# Designing a nanobody against a Pseudomonas Arc family DNA-binding protein

The target is an Arc family DNA-binding protein from Pseudomonas: MSREDSQFKLRMPAELREKVEASAKEAKRSLNAEIVARLEDSLAEVSPPQTLLPAAKAKELAAASRQKISSVIKNRVAENVSRAIRFGHASTEIEVRDLELEFLSDKAFDELSASISSYLNDAGYVAEWDGPLYLSVSFEDS

Starting nanobody, numbered sequentially along the chain: QVQLVESGGGLVQVGGSLRLSCVVSGSIPSDSFMGWYRQAPGKRREMVADISYGGRRFYAGSVKGRFTISRDNAKKTSYLQMNNVKPEDTGVYYCRLLDGHRYWGQGTQVTVSS

Here is the predicted structure of the unmutated complex.
Amino acid sequence: MSREDSQFKLRMPAELREKVEASAKEAKRSLNAEIVARLEDSLAEVSPPQTLLPAAKAKELAAASRQKISSVIKNRVAENVSRAIRFGHASTEIEVRDLELEFLSDKAFDELSASISSYLNDAGYVAEWDGPLYLSVSFEDS
Amino acid sequence: QVQLVESGGGLVQVGGSLRLSCVVSGSIPSDSFMGWYRQAPGKRREMVADISYGGRRFYAGSVKGRFTISRDNAKKTSYLQMNNVKPEDTGVYYCRLLDGHRYWGQGTQVTVSS
């Protein structure tokens, strides 16, 4: 950190400060350098984990991530439906292969896909899944 | 060029079994999906089964427990084992390879008779 960088005051709970100070000491750098490094890592796109999480924690975090996947798919549906409307189309296909849903358990995949289908059906759409690859959404009465 | 050739279609009695095969000419990437679709007269083409390169399987609800998809990566082949077939299983069955693009076979007819 250079002397030309801007400064501000940060209020930090005492317990958190103690943990960060201990980490900074172990890393042989100042508290400020430790905080800046952690913020830079937090804002980076991808960083491999340095330690193995306990399995119970990994399970908990994976479950939380599955909730976010549902929101991602719903946003893609909304975007694709808006585009379909602009072109006068009555259906669209949402690609979801990049979400790697084939690695979910059978239960997790079934719950996710059923939840999204129900959400779409409640809004008047017909939803059809092609496994973990595509979600077809139509709003045509034929 | 990637080409898919289905075989094993034909006439089968209700409650019977039939095995479809699909051979891929060309490369099969290690992240590819192989799948089977079907189309009955006057209906839309619908997914029947999909299988990842690693063997994770997905099925339409109407065939779950009766059909089994498998693949042999060394032979570049997928199989659809159809057991306890019903009249509503009648249609043209298409093999599909997905590796960034969807590649389709020309289809094989399956007819379920009573």

All structures and binding outcomes here come from computation, and none has been measured.

## Round 1: F33L

The starting nanobody is the first template. Its F33, in CDR1, rests against target R97, E102, P132 and L133. After F33L, predicted binding is sharply reduced.

The variant cannot be placed reliably on the target. Leucine is still hydrophobic, so what is missing is probably the broad, flat ring that spans these residues. The template keeps F33.

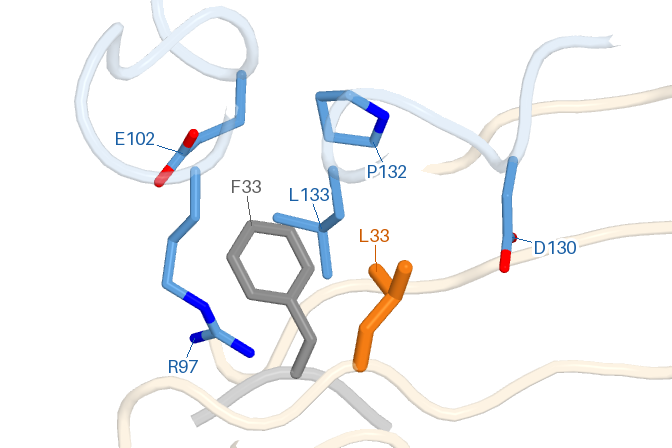
F33L beside target R97, E102, P132 and L133, with the old side chain gray, the new one orange and target residues blue. The close-ups each come from a single predicted structure, whose polar contacts are dashed; some don't hold up in repeat predictions, and the text doesn't count them.

## Round 2: R56G

Binder R56, in CDR2, hydrogen-bonds to the backbone of target E102 and L104, leans on E102 and forms a salt bridge with D106. The computed call on R56G is much worse.

No trustworthy binding mode emerges. Glycine has no side chain to make those contacts, and it may also loosen the loop. R56 stays.

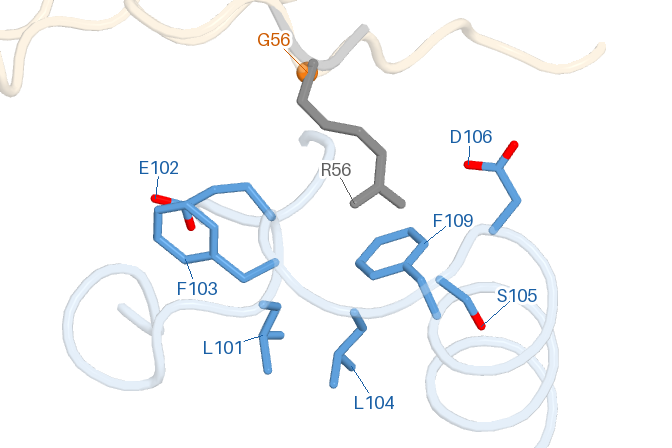
R56G laid onto the template's pose, near target E102, L104 and D106.

## Round 3: S32Y+F58S+R96G

Binder S32 (CDR1) only grazes target R97. Binder F58 (CDR2) lies against target E102, F109, G131 and P132, while binder R96 (CDR3) pairs with target D130. The modelled outcome is a large loss of binding.

The complex has no dependable geometry. Removing an aromatic contact and a salt bridge could explain that, as could the added bulk at position 32, but the effects cannot be separated. All three substitutions are dropped.

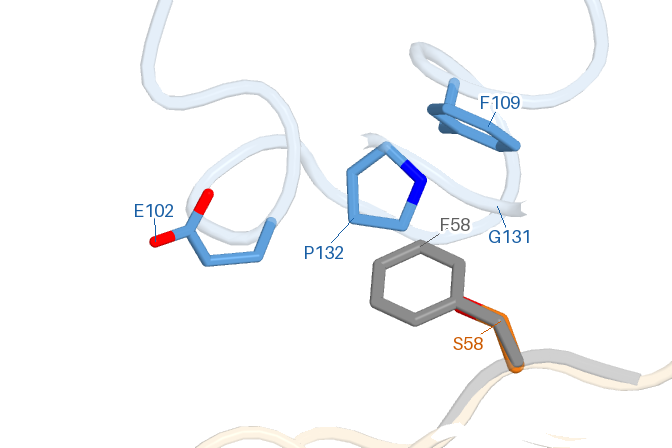
F58S, with the variant laid onto the template's pose, near target E102, F109, G131 and P132.

## Round 4: R56Y

Tyrosine now replaces the CDR2 arginine that engages target E102, L104 and D106. Compared with the template, R56Y is predicted to reduce affinity greatly.

Again the binder finds no convincing placement. Since a large side chain fails as glycine does, the site probably depends on arginine's positive charge and hydrogen-bond donors more than on bulk. The template is unchanged.

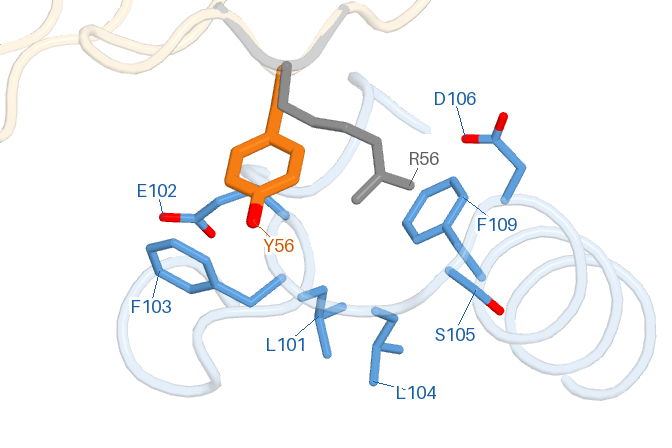
R56Y superimposed on the template's pose, beside target E102, F103, L104 and D106.

## Round 5: G100V

Binder G100, in CDR3, makes only glancing contact with target R97. With G100V, the modelled complex holds about as well as before.

Valine also just brushes R97, and neighboring binder D99 gains a backbone hydrogen bond to that residue. Position 100 seems too peripheral for this change to matter, and G100V is not carried forward.

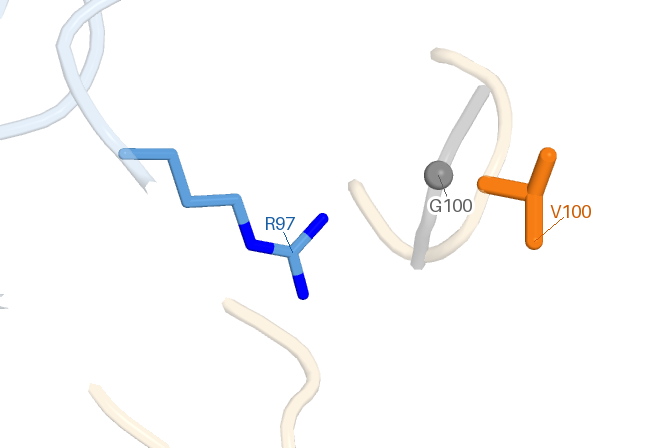
G100V next to target R97.

## Round 6: P29S+S52N+L98R

Binder P29 (CDR1) and S52 (CDR2) have no lasting contact with the target, whereas binder L98 (CDR3) sits against target L133 and Y134. Predicted binding after these substitutions is much weaker.

There is no reliable structure to read contacts from. L98R is a plausible suspect because it puts a positive charge by a hydrophobic patch and near target R97, but it is not tested alone. The set is discarded.

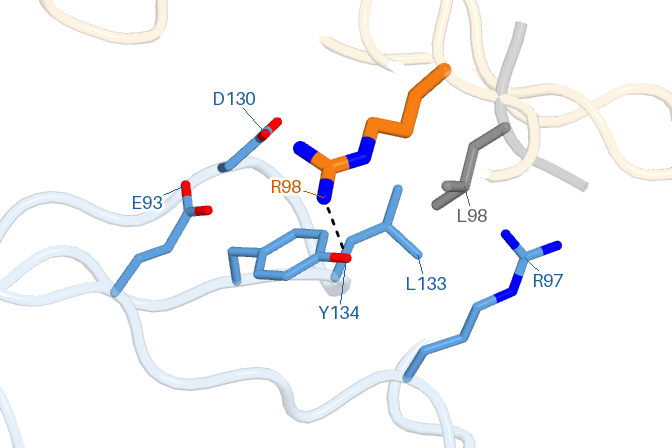
L98R among target E93, R97, D130, L133 and Y134.

## Round 7: R102P

Binder R102, in CDR3, forms a salt bridge with target E93 and lies against Y134. For R102P, the prediction comes out worse.

Proline makes no persistent contact, and binder L98 loses touch with target Y134, although binder S52 now meets target E102. Losing the charge pair and the hold on Y134 is the likely cost. R102 is retained.

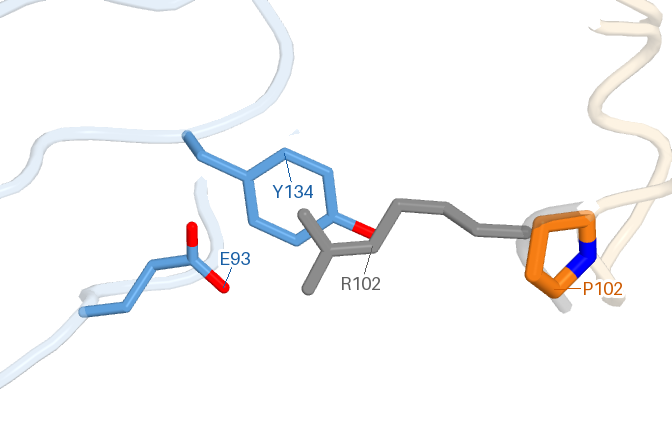
R102P beside target E93 and Y134.

## Round 8: S52N

This substitution from round 6 now appears alone, at a CDR2 serine that does not consistently reach the target. The predicted outcome of S52N is a gain in binding.

Binder N52 hydrogen-bonds to target E102, while binder R56 gives up its packing against that residue. The longer amide side chain apparently bridges a gap that serine cannot. This also suggests that the trouble in round 6 involves the accompanying substitutions. The S52N variant becomes the template.

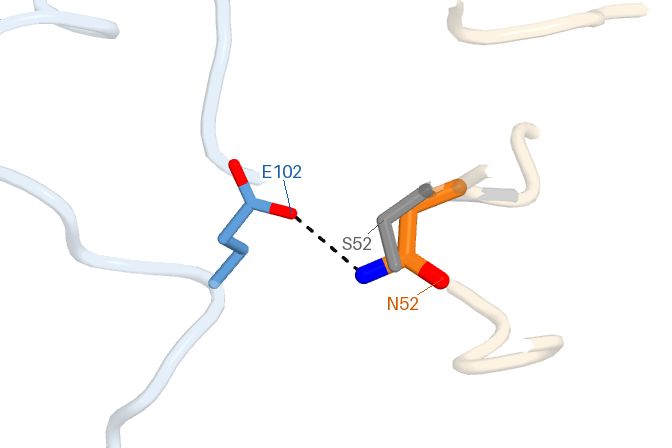
S52N next to target E102.

## Round 9: L98Q

In this template, CDR3 residue L98 contacts target L133. Relative to it, L98Q is expected to leave affinity about the same.

Glutamine lies against target L133 and Y134, hydrogen-bonds to R97 and Y134, and adds a backbone hydrogen bond with R97. Binder Y37 also settles against target D130, and binder R102 hydrogen-bonds to target Y134. The extra contacts bring no predicted benefit, perhaps because they only repay the cost of taking a polar amide out of water. The template keeps L98.

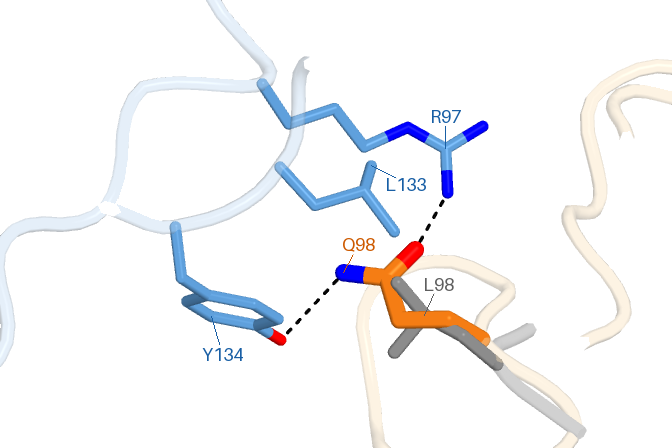
L98Q with target R97, L133 and Y134.

## Round 10: F58W

Binder F58, in CDR2, covers the patch formed by target E102, F109, G131 and P132. Owing to F58W, the modelled complex strengthens.

Tryptophan touches the same residues, and binder Y37 gains packing against target D130. The larger ring probably covers the patch more fully, helped by the backbone that target G131 leaves exposed. F58W joins S52N in the template.

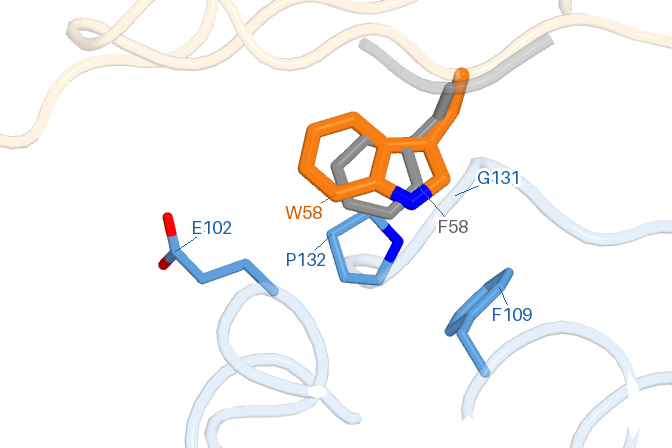
F58W against target E102, F109, G131 and P132.

## Round 11: P29S+D50N+R57A

Binder P29 (CDR1) and R57 (CDR2) make no sustained target contact. Binder D50 (CDR2) holds its negative charge close to that of target D130. After the three substitutions, predicted binding is improved.

Binder N50 hydrogen-bonds to both the side chain and the backbone of target D130, while S29 and A57 remain out of contact. Turning repulsion into hydrogen bonding is the likeliest explanation, though no variant isolates D50N. All three enter the template.

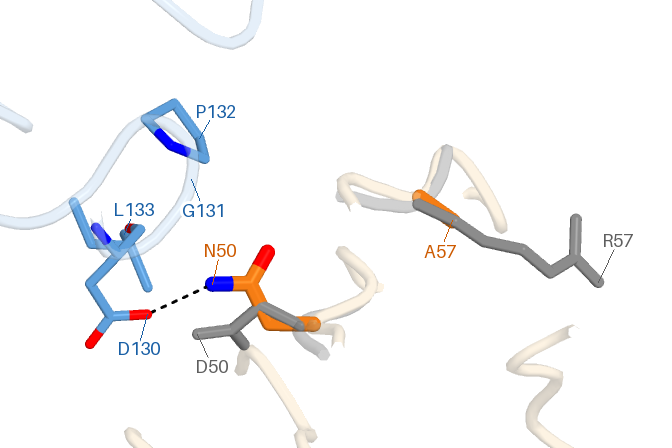
D50N and R57A, shown with target D130, G131, P132 and L133.

## Round 12: R56T+W58F+L98F

In CDR2, R56 bonds to the backbone of target E102 and L104 and pairs with D106, and W58 covers the patch around target F109. In CDR3, L98 touches target L133. The computed verdict on this combination is worse.

Binder T56 rests against target E102 and F103 without arginine's polar bonds, F58 covers the same patch as tryptophan, and F98 reaches target R97, L133 and Y134. Binder D31 gains a salt bridge to target R97, and binder K64 contacts and pairs with target D106.

Meanwhile, binder F33 loses target P132, and target D130 loses its packing with binder M47 and its side-chain hydrogen bond with binder N50. Earlier rounds make both R56T and W58F plausible causes, but the blame cannot be divided. The template stands.

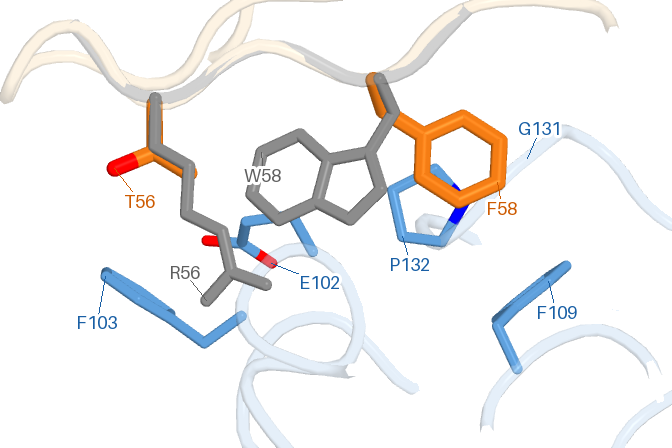
W58F and R56T, with the template laid onto the new pose, near target E102, F103, F109 and P132.

## Round 13: R102D

This reverses the charge of the CDR3 arginine that pairs with target E93 and leans on Y134. Against the template, R102D is predicted to lower affinity.

Aspartate makes no stable contact. Target E93 may repel it, but uncharged proline also fares worse here, so the simplest reading is that arginine's own contacts are missed. R102 stays.

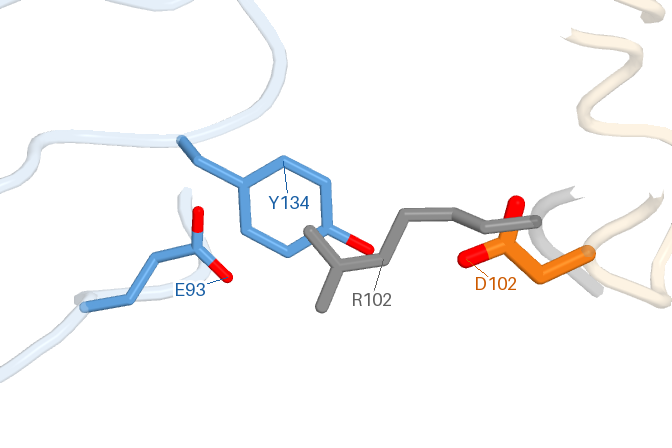
R102D near target E93 and Y134.

## Round 14: L98G

Glycine replaces the CDR3 leucine that sits against target L133. With L98G, the predicted complex weakens severely.

Binder G98 only skims target R97, and a new hydrogen bond from binder R102 to target Y134 does not compensate. Given that glutamine is tolerated, the position probably needs a side chain that fills the space beside L133, and it need not be strictly hydrophobic. Glycine may also make CDR3 floppier. L98 is kept.

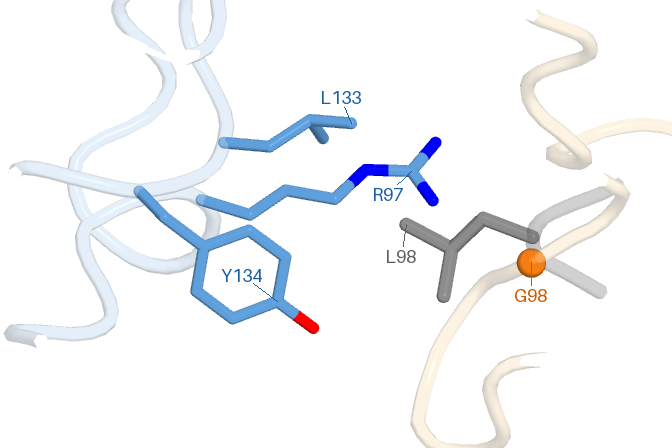
L98G beside target R97, L133 and Y134.

## Round 15: R96P

Binder R96, in CDR3, forms a salt bridge with target D130. The expected result of R96P is a loss of binding.

Proline does not engage the target, and binder N50 loses its hydrogen bond to the D130 side chain. Binder R102 picks up a salt bridge to D130, which is apparently not enough. Proline may also distort the base of the loop. The substitution is not adopted.

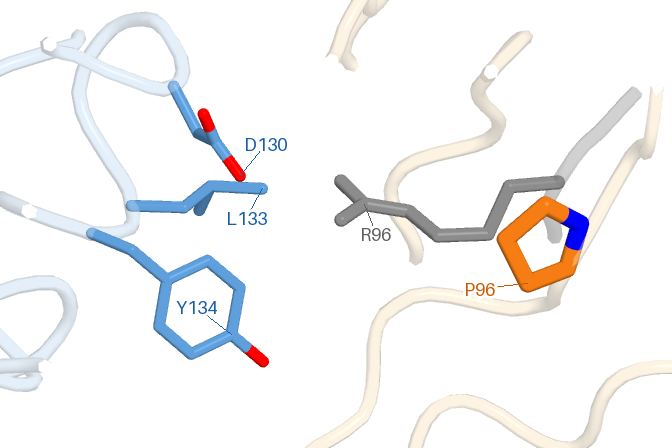
R96P with target D130, L133 and Y134.

## The resulting design: P29S+D50N+S52N+R57A+F58W

The best design is the template from round 11, which is predicted to bind far better than the starting nanobody and has a confidently modelled interface.

Final sequence: QVQLVESGGGLVQVGGSLRLSCVVSGSISSDSFMGWYRQAPGKRREMVANINYGGRAWYAGSVKGRFTISRDNAKKTSYLQMNNVKPEDTGVYYCRLLDGHRYWGQGTQVTVSS

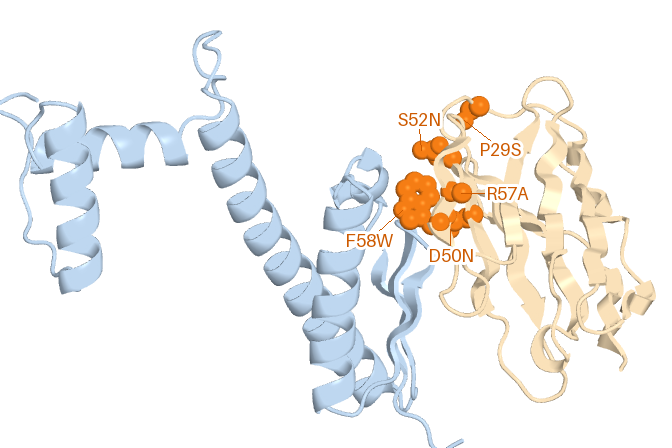
The whole final complex, with the target pale blue, the binder pale orange and side chains that differ from the start as orange spheres.

## What this target wants from a binder

The site is largely acidic, and the predictions favor meeting it with positive charges and hydrogen-bond donors. That means binder arginines at 56 for target D106 and the nearby backbone, at 96 for target D130, and at 102 for target E93 and Y134. Asparagine is favored at 52, facing target E102, and probably at 50, facing target D130. In the final model, framework Y37 and M47 also contact target D130, and framework K64 pairs with target D110.

For packing, the predictions favor phenylalanine at binder position 33, over target P132 and L133, and tryptophan at 58, over target F109, G131 and P132. Position 98 suits a medium-sized uncharged side chain, leucine or glutamine, against target L133.

They argue against shrinking those aromatic rings, replacing the interface arginines or emptying position 98. On the weaker evidence of combined substitutions, it also seems best to avoid an acid at binder position 50 and an arginine at 98.